# Minibinder mutations against an F5/8 type C domain-containing protein

The target is an F5/8 type C domain-containing protein from Terriglobia.

Target sequence: MAPAFLLPESTAREGGQGPEFRLDAHTRQPLLLTLGINRILEQESLEVSVWGSCDGKEWRPLVAFPPKSYCGKYHLTLDLARHSDVAMLRAQWTMSRWDQDRPQPLFGFYVYAEELQLHVAGAA

Starting binder sequence: GKSMKERVKEFYNHMSKKTKGNEPDLMDAVAEFLLHVLKNESKEKAEEAAEAFSELLTKDEIKELKKQAEEQDEDYKEVVDIIEKLLQ

In silico complex, binder last:
């Protein structure tokens, strides 16, 4: 697959989900997923997961970033070979706060996907 | 304002719940807190935070914290140094 945003840069104050992203039918390489957080309020956490579906109707979680509270770029690998039935992906997220002075959370973030450039020994 | 001790305790309690007993994930979050304070406040505040965490963590958990910080990029080198002082 060509590199793409599963979720374009967004500002959110509550949990939600991104658009459906259809995979290339023959993608077998692991994906490198990047969660980029570029805007925060203090004393809040963001939980982002990437979900898969075969038909766009039933979805299951495939991989989840650990809870994050700070700006940065965070990476996960998604091994699509273990999910051969999956035809599409979607980012999903929840948010929490523990500071009573700021009742609503806010994160500015994106989710990016690209094929992990793994070198297959003896196949090059 | 909240003291560093209060900030650390509130952060730790929240992230303990969110990581659901996954010790490596929790210690990764603690290391990220220390880096955040180091970059955005001061080394003195990061050391104060590390001392506050040492009151909440076992020695084995501090070793796991060091491991998580060591697995990070170059930005965490000073965080590792701060954590090592807790083990002395």
């Amino acid at each position: 697959m060509a590199p793409a945003f599963l979720l374009p840069e967004s500002t959110a104050r509550e949990g939600g989900q991104g658009p459906e992203f259809r995979l290339d039918a023959h993608t077998r390489q692991p994906l490198l997923l990047t969660l980029g957080i570029n805007r925060i309020l203090e004393q809040e956490s963001l939980e982002v997961s990437v979900w898969g579906s075969c038909d766009g109707k039933e979805w299951r979680p495939l991989v989840a970033f650990p809870p994050k509270s700070y700006c940065g770029k965070y990476h996960l690998t998604l091994d699509l070979a273990r999910h051969s039935d999956v035809a599409m992906l979607r980012a999903q997220w929840t948010m929490s706060r523990w500071d009573q002075d700021r009742p609503q959370p806010l994160f500015g973030f994106y989710v990016y996907a690209e094929e992990l450039q793994l070198h297959v020994a003896g196949a090059a | 304002g909240k003291s560093m001790k209060e900030r650390v305790k509130e952060f730790y309690n929240h992230m303990s719940k969110k990581t659901k007993g996954n010790e490596p994930d929790l210690m990764d979050a603690v290391a990220e807190f220390l880096l955040h304070v180091l970059k955005n406040e001061s080394k003195e505040k990061a050391e104060e935070a590390a001392e506050a965490f040492s009151e909440l963590l076992t020695k084995d958990e501090i070793k796991e914290l060091k491991k998580q910080a060591e697995e990070q990029d170059e930005d965490y080198k000073e965080v590792v140094d701060i954590i090592e002082k807790l083990l002395q």

All structures and effects reported here were computed, not measured.

## 1. D25W

D25W produced much tighter predicted binding than the starting design. In the binder's second helix, Asp25 had touched only the target's Pro66, whereas Trp25 lay along Ala64, Phe65, Pro66 and Pro67. Its broad ring system probably covered this nonpolar stretch better than a small, charged side chain could. The binder's Glu32 also gained contact with the target's Tyr70. This variant became the reference.

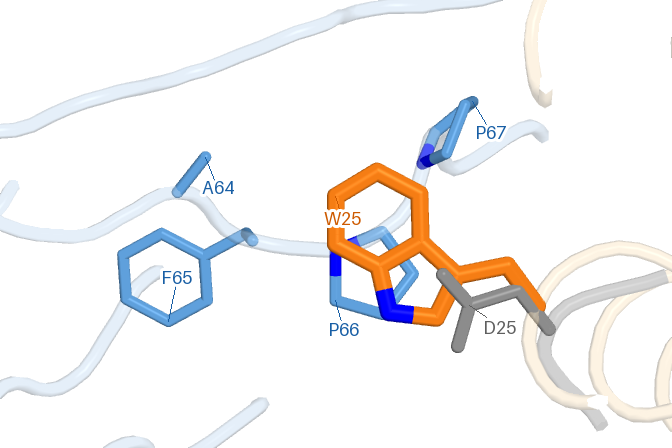
D25W beside the target's Ala64, Phe65, Pro66 and Pro67, with the old side chain gray, the new one orange and target residues blue. The close-ups each come from a single predicted structure, whose polar contacts are dashed; the text counts only contacts that most of the models share.

## 2. D60E

In the model, D60E appeared to leave the binder no better or worse at binding. Neither acidic side chain at this fourth-helix position made lasting contact with the target, which fit the neutral result. Asp60 stayed.

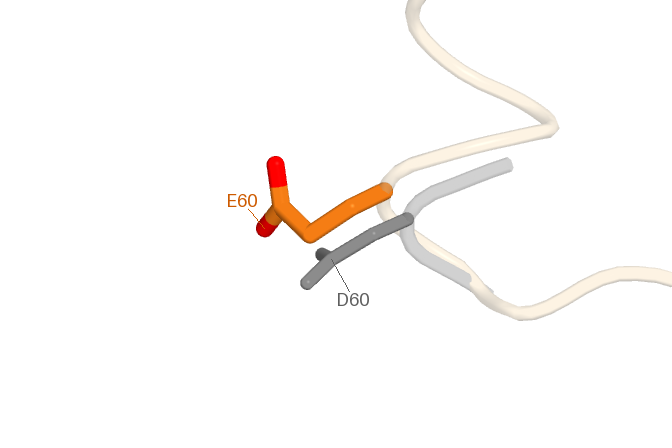
D60E, with no target residue near enough to be drawn.

## 3. D28Y

D28Y was predicted to leave binding about unchanged. Asp28, in the second helix, had formed a salt bridge with the target's Lys68. Tyr28 hydrogen-bonded to that lysine and rested against Pro66, perhaps an even trade. The binder's Phe11 lost contact with the target's Tyr70 at no evident net cost. The mutation was not adopted.

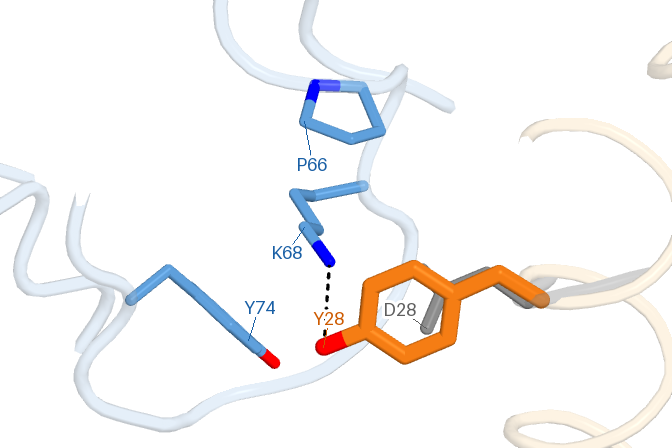
D28Y with the target's Pro66, Lys68 and Tyr74.

## 4. E32K

Checked in silico, E32K looked like a major downgrade. Glu32, in the second helix, had formed a salt bridge with the target's Lys68 and touched Tyr70. Lys32 reached Tyr74 but brought a positive charge close to Lys68, so repulsion probably replaced attraction. The reference kept Glu32.

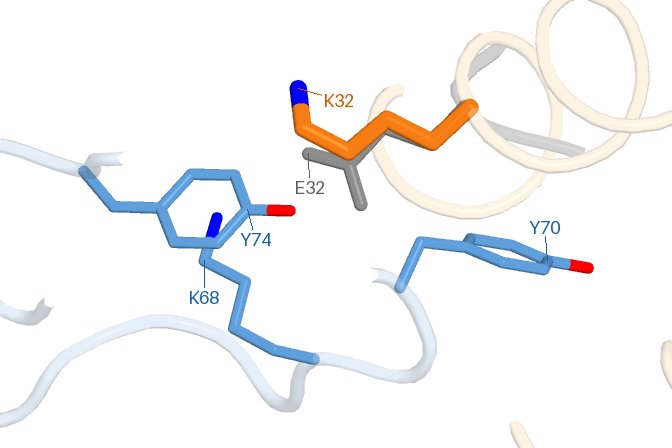
E32K with the target's Lys68, Tyr70 and Tyr74.

## 5. H14Y

For H14Y, the prediction was a large setback. His14, in the first helix, had hydrogen-bonded to the target's Ser45 and Ser96 and leaned on Trp98. Tyr14 kept all of these, so local contacts did not explain the result. The larger ring may have disturbed the fit elsewhere, since the binder's Glu32 traded its salt bridge to the target's Lys68 for hydrogen bonds to Tyr74 and the Ser69 backbone.

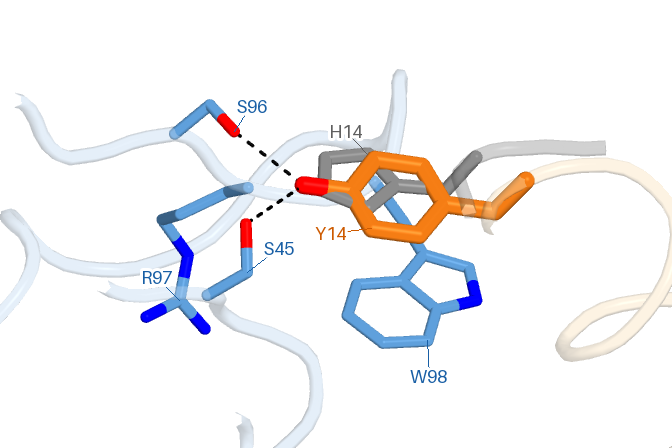
H14Y with the target's Ser45, Ser96, Arg97 and Trp98.

## 6. W25Y

The W25Y variant was dropped, with far weaker modelled binding. Like Trp25, Tyr25 spanned the target's Ala64 to Pro67, and it added a hydrogen bond to the Ala64 backbone. The contacts alone gave no clear reason for the decline, although a single ring may have covered the patch less fully.

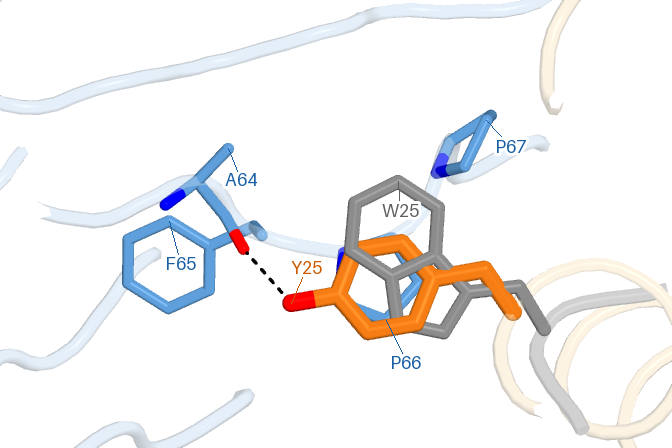
W25Y with the target's Ala64 to Pro67.

## 7. W25F

W25F produced weaker predicted binding. Phe25 also reached the target's Ala64 to Pro67, while the binder's Lys18 lost contact with Pro67. Together with the tyrosine result, this suggested that tryptophan's size or shape mattered beyond its being aromatic. Trp25 stayed.

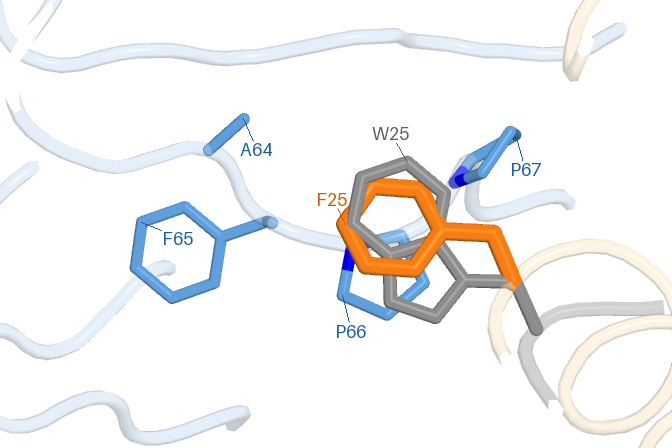
W25F with the target's Ala64 to Pro67.

## 8. M15F

In the model, M15F appeared to make the binder worse at binding. Met15, in the first helix, had rested on the target's Pro67, and Phe15 reached Ser45 and Trp98 as well. However, the binder's Glu10 lost its hydrogen bond to the target's Gln43, and Phe11 left Tyr70. A rigid ring may have fitted less easily than flexible methionine.

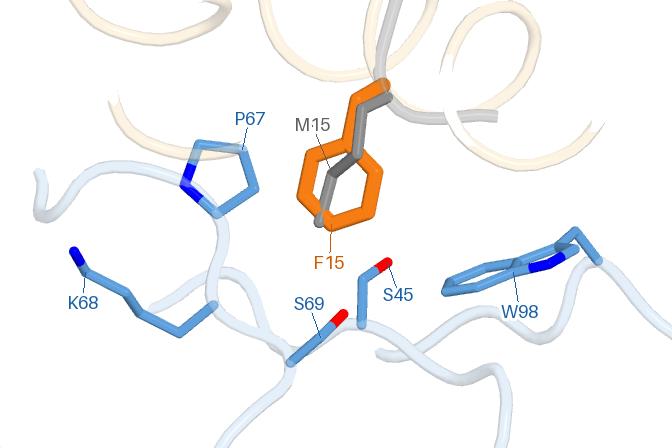
M15F with the target's Ser45, Pro67 and Trp98.

## 9. F11N

F11N was predicted to weaken binding. Phe11, in the first helix, had sat against the target's Tyr70 and Trp98, which Asn11 only grazed. The small polar amide was probably a poor substitute for a ring beside these aromatics. The binder's Glu32 also lost its salt bridge to the target's Lys68.

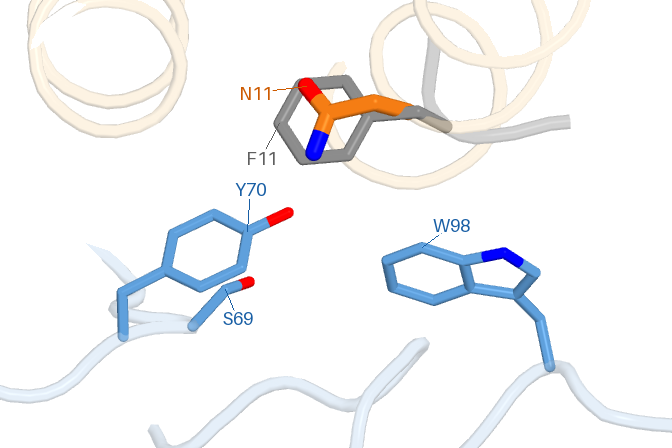
F11N with the target's Ser69, Tyr70 and Trp98.

## 10. H14K

Checked in silico, H14K looked like a severe downgrade. Lys14 still touched the target's Trp98 but lacked histidine's hydrogen bonds to Ser45 and Ser96. The binder's Met15 and Thr19 also came away from the target's Pro67. A long, charged chain apparently could not seat the first helix as the compact ring had.

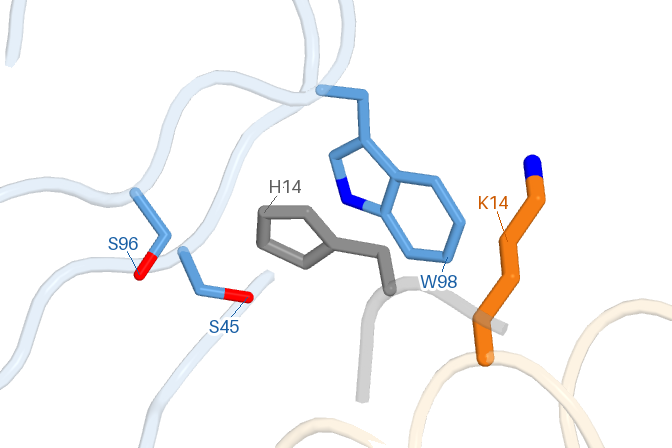
H14K with the target's Ser45, Ser96 and Trp98.

## 11. M15D

For M15D, the computed outcome was a large setback. The binder could no longer be placed reliably on the target, so no new contacts could be read. Replacing methionine with a short, charged side chain probably removed nonpolar cover from the target's Pro67 and made the position costly to bury.

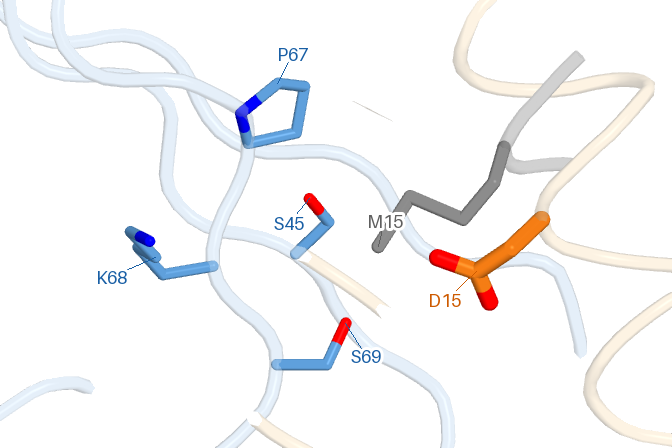
M15D with the target's Ser45, Pro67, Lys68 and Ser69.

## 12. H14R

The H14R variant was set aside, as it was predicted to bind far more weakly. Arg14 kept contact with the target's Trp98 but lost the hydrogen bonds to Ser45 and Ser96. The binder shifted on the target, pulling its Phe11 off Trp98 and its Met15 off Pro67. Like lysine, arginine seemed poorly shaped for the site.

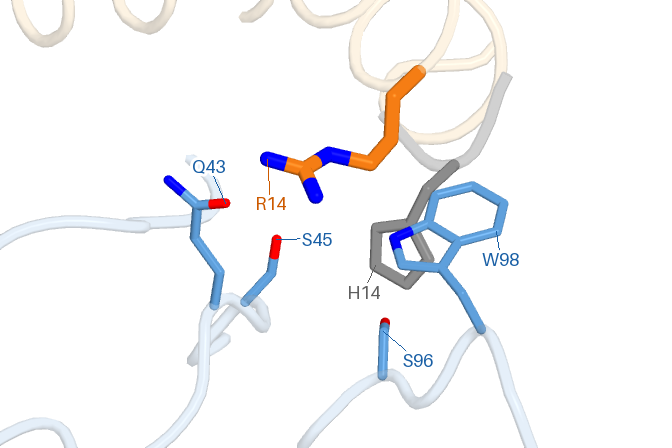
H14R with the target's Gln43, Ser45, Ser96 and Trp98.

## 13. K18W

K18W produced much weaker predicted binding. Lys18, in the first helix, had formed a salt bridge with the target's Glu47, hydrogen-bonded to Ser96 and touched Pro67. Trp18 lay against Pro67, Thr94, Met95 and Ser96 and hydrogen-bonded to Ser45, which lost its bond to the binder's His14. The wider contact apparently could not make up for the missing charge pair.

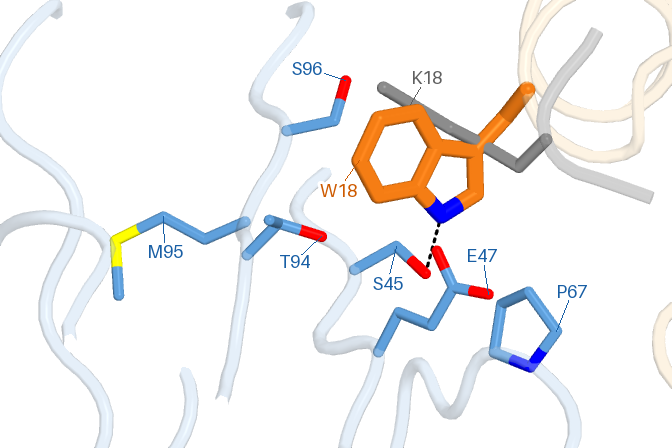
K18W with the target's Ser45, Glu47, Pro67 and Thr94 to Ser96.

## 14. D28F

In the model, D28F appeared to leave the binder worse at binding. Phe28 gave up aspartate's salt bridge and only brushed the target's Pro66 and Lys68. Unlike tyrosine, it had no hydroxyl to offer Lys68, which may have accounted for the difference between the two rings.

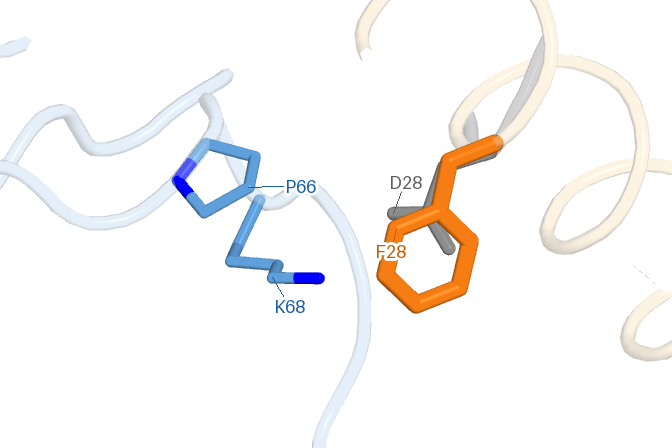
D28F with the target's Pro66 and Lys68.

## 15. W25L

W25L was predicted to weaken binding greatly. Leu25 kept contact with the target's Pro66 and Pro67 but did not reach Ala64 or Phe65, as tryptophan had. Being hydrophobic seemed insufficient without the breadth to cover the patch.

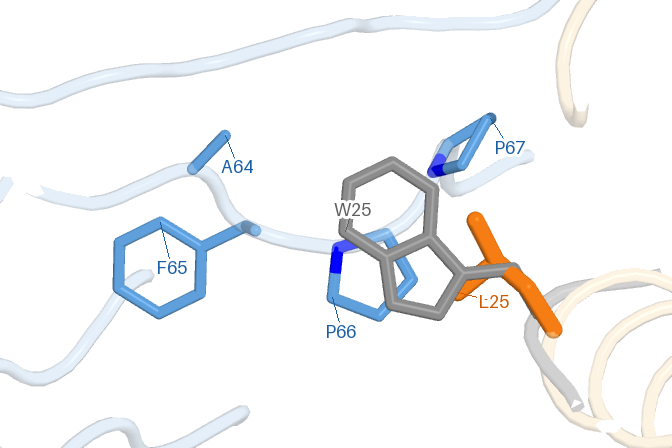
W25L with the target's Ala64 to Pro67.

## 16. H14Q

Checked in silico, H14Q looked like a downgrade. Gln14 touched the target's Trp98 but, although polar, reproduced neither hydrogen bond to Ser45 or Ser96. The binder's Glu32 also lost its salt bridge to the target's Lys68. The penalty was smaller than with tyrosine, lysine or arginine, perhaps because glutamine is nearer to histidine in size.

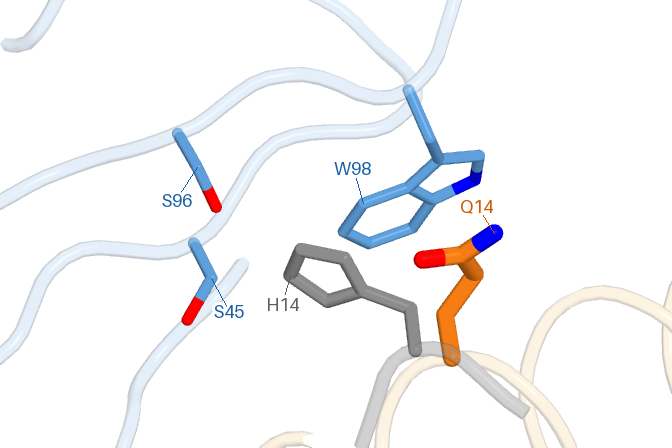
H14Q with the target's Ser45, Ser96 and Trp98.

## 17. L26A

For L26A, the prediction was a large setback. Neither leucine nor alanine at this second-helix position made lasting contact with the target. Yet the binder's Trp25 lost the target's Phe65, and its Thr19 lost Pro67. Leu26 may have supported the binder's own fold, holding these residues in place.

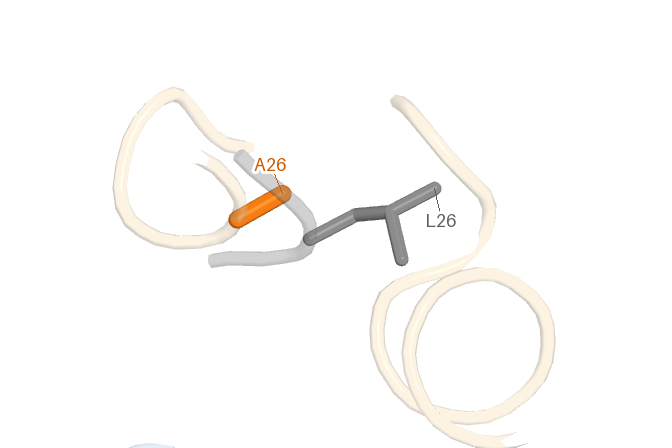
L26A, with no target residue near enough to be drawn.

## 18. K18F

The K18F variant was discarded, with much poorer modelled binding. Phe18 touched the target's Ser45, Glu47 and Pro67 but could form neither lysine's salt bridge to Glu47 nor its hydrogen bond to Ser96. As with tryptophan, an uncharged ring seemed ill suited to this polar spot.

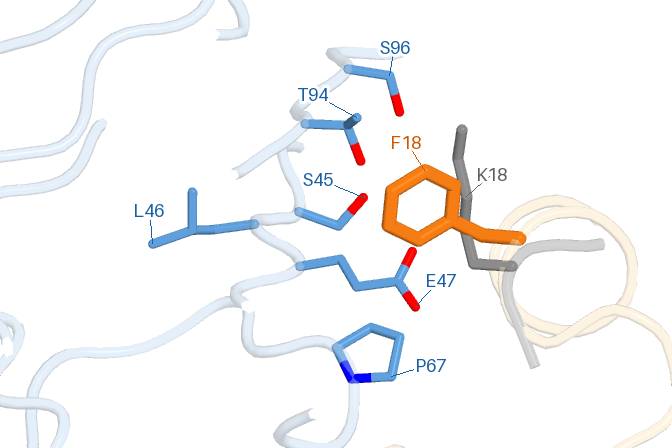
K18F with the target's Ser45, Glu47, Pro67 and Ser96.

## 19. D28I

D28I produced tighter predicted binding. Ile28 gave up the salt bridge to the target's Lys68 and made only glancing contact with it and Pro66. Elsewhere, the binder's His14 settled against the target's Ser96, while Glu32 left Tyr70. These changes did not clearly explain the gain, and hydrophobicity alone could not, given the phenylalanine result. This variant became the reference.

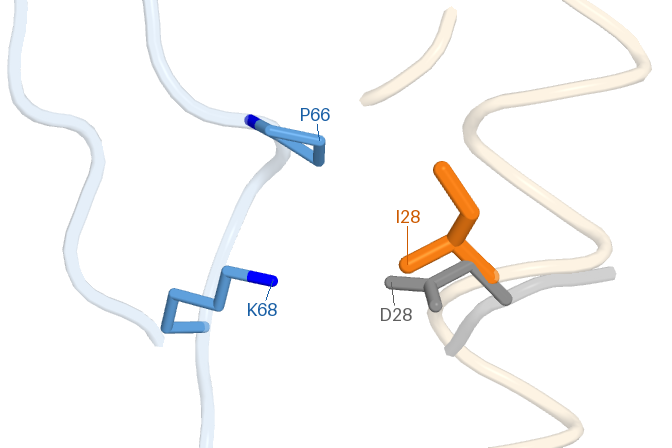
D28I with the target's Pro66 and Lys68.

## Final design

The best design carried D25W and D28I. It had a confidently modelled interface and was predicted to bind far better than the starting design.

Final binder sequence: GKSMKERVKEFYNHMSKKTKGNEPWLMIAVAEFLLHVLKNESKEKAEEAAEAFSELLTKDEIKELKKQAEEQDEDYKEVVDIIEKLLQ

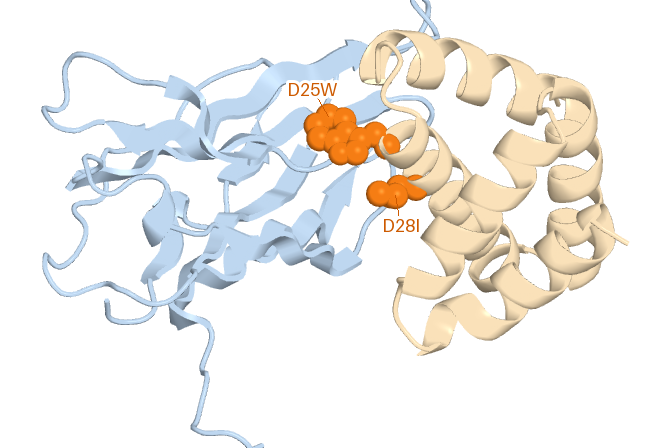
The final complex, with the target pale blue, the binder pale orange and the side chains changed by D25W and D28I as orange spheres.

## What the predictions favored

On the binder's first helix, the predictions favored aromatic Phe11 against the target's Tyr70 and Trp98, compact His14 bonding to Ser45 beside Ser96 and Trp98, flexible nonpolar Met15 on Pro67, and positive Lys18 paired with Glu47.

On the second helix, they favored broad Trp25 across the target's Ala64 to Pro67 and negative Glu32 opposite Lys68. Isoleucine did best at binder position 28, where a salt bridge was dispensable, and Leu26 mattered without steady target contact. The binder's Thr19 touched the target's Pro67, and Phe33 and His36 touched Tyr70, but these positions were not varied.

The binder changes to avoid, by these predictions, were a small polar residue at 11, any tested replacement of His14, a ring or an acid at 15, aromatics at 18, smaller side chains at 25 or 26, phenylalanine at 28 and a positive charge at 32.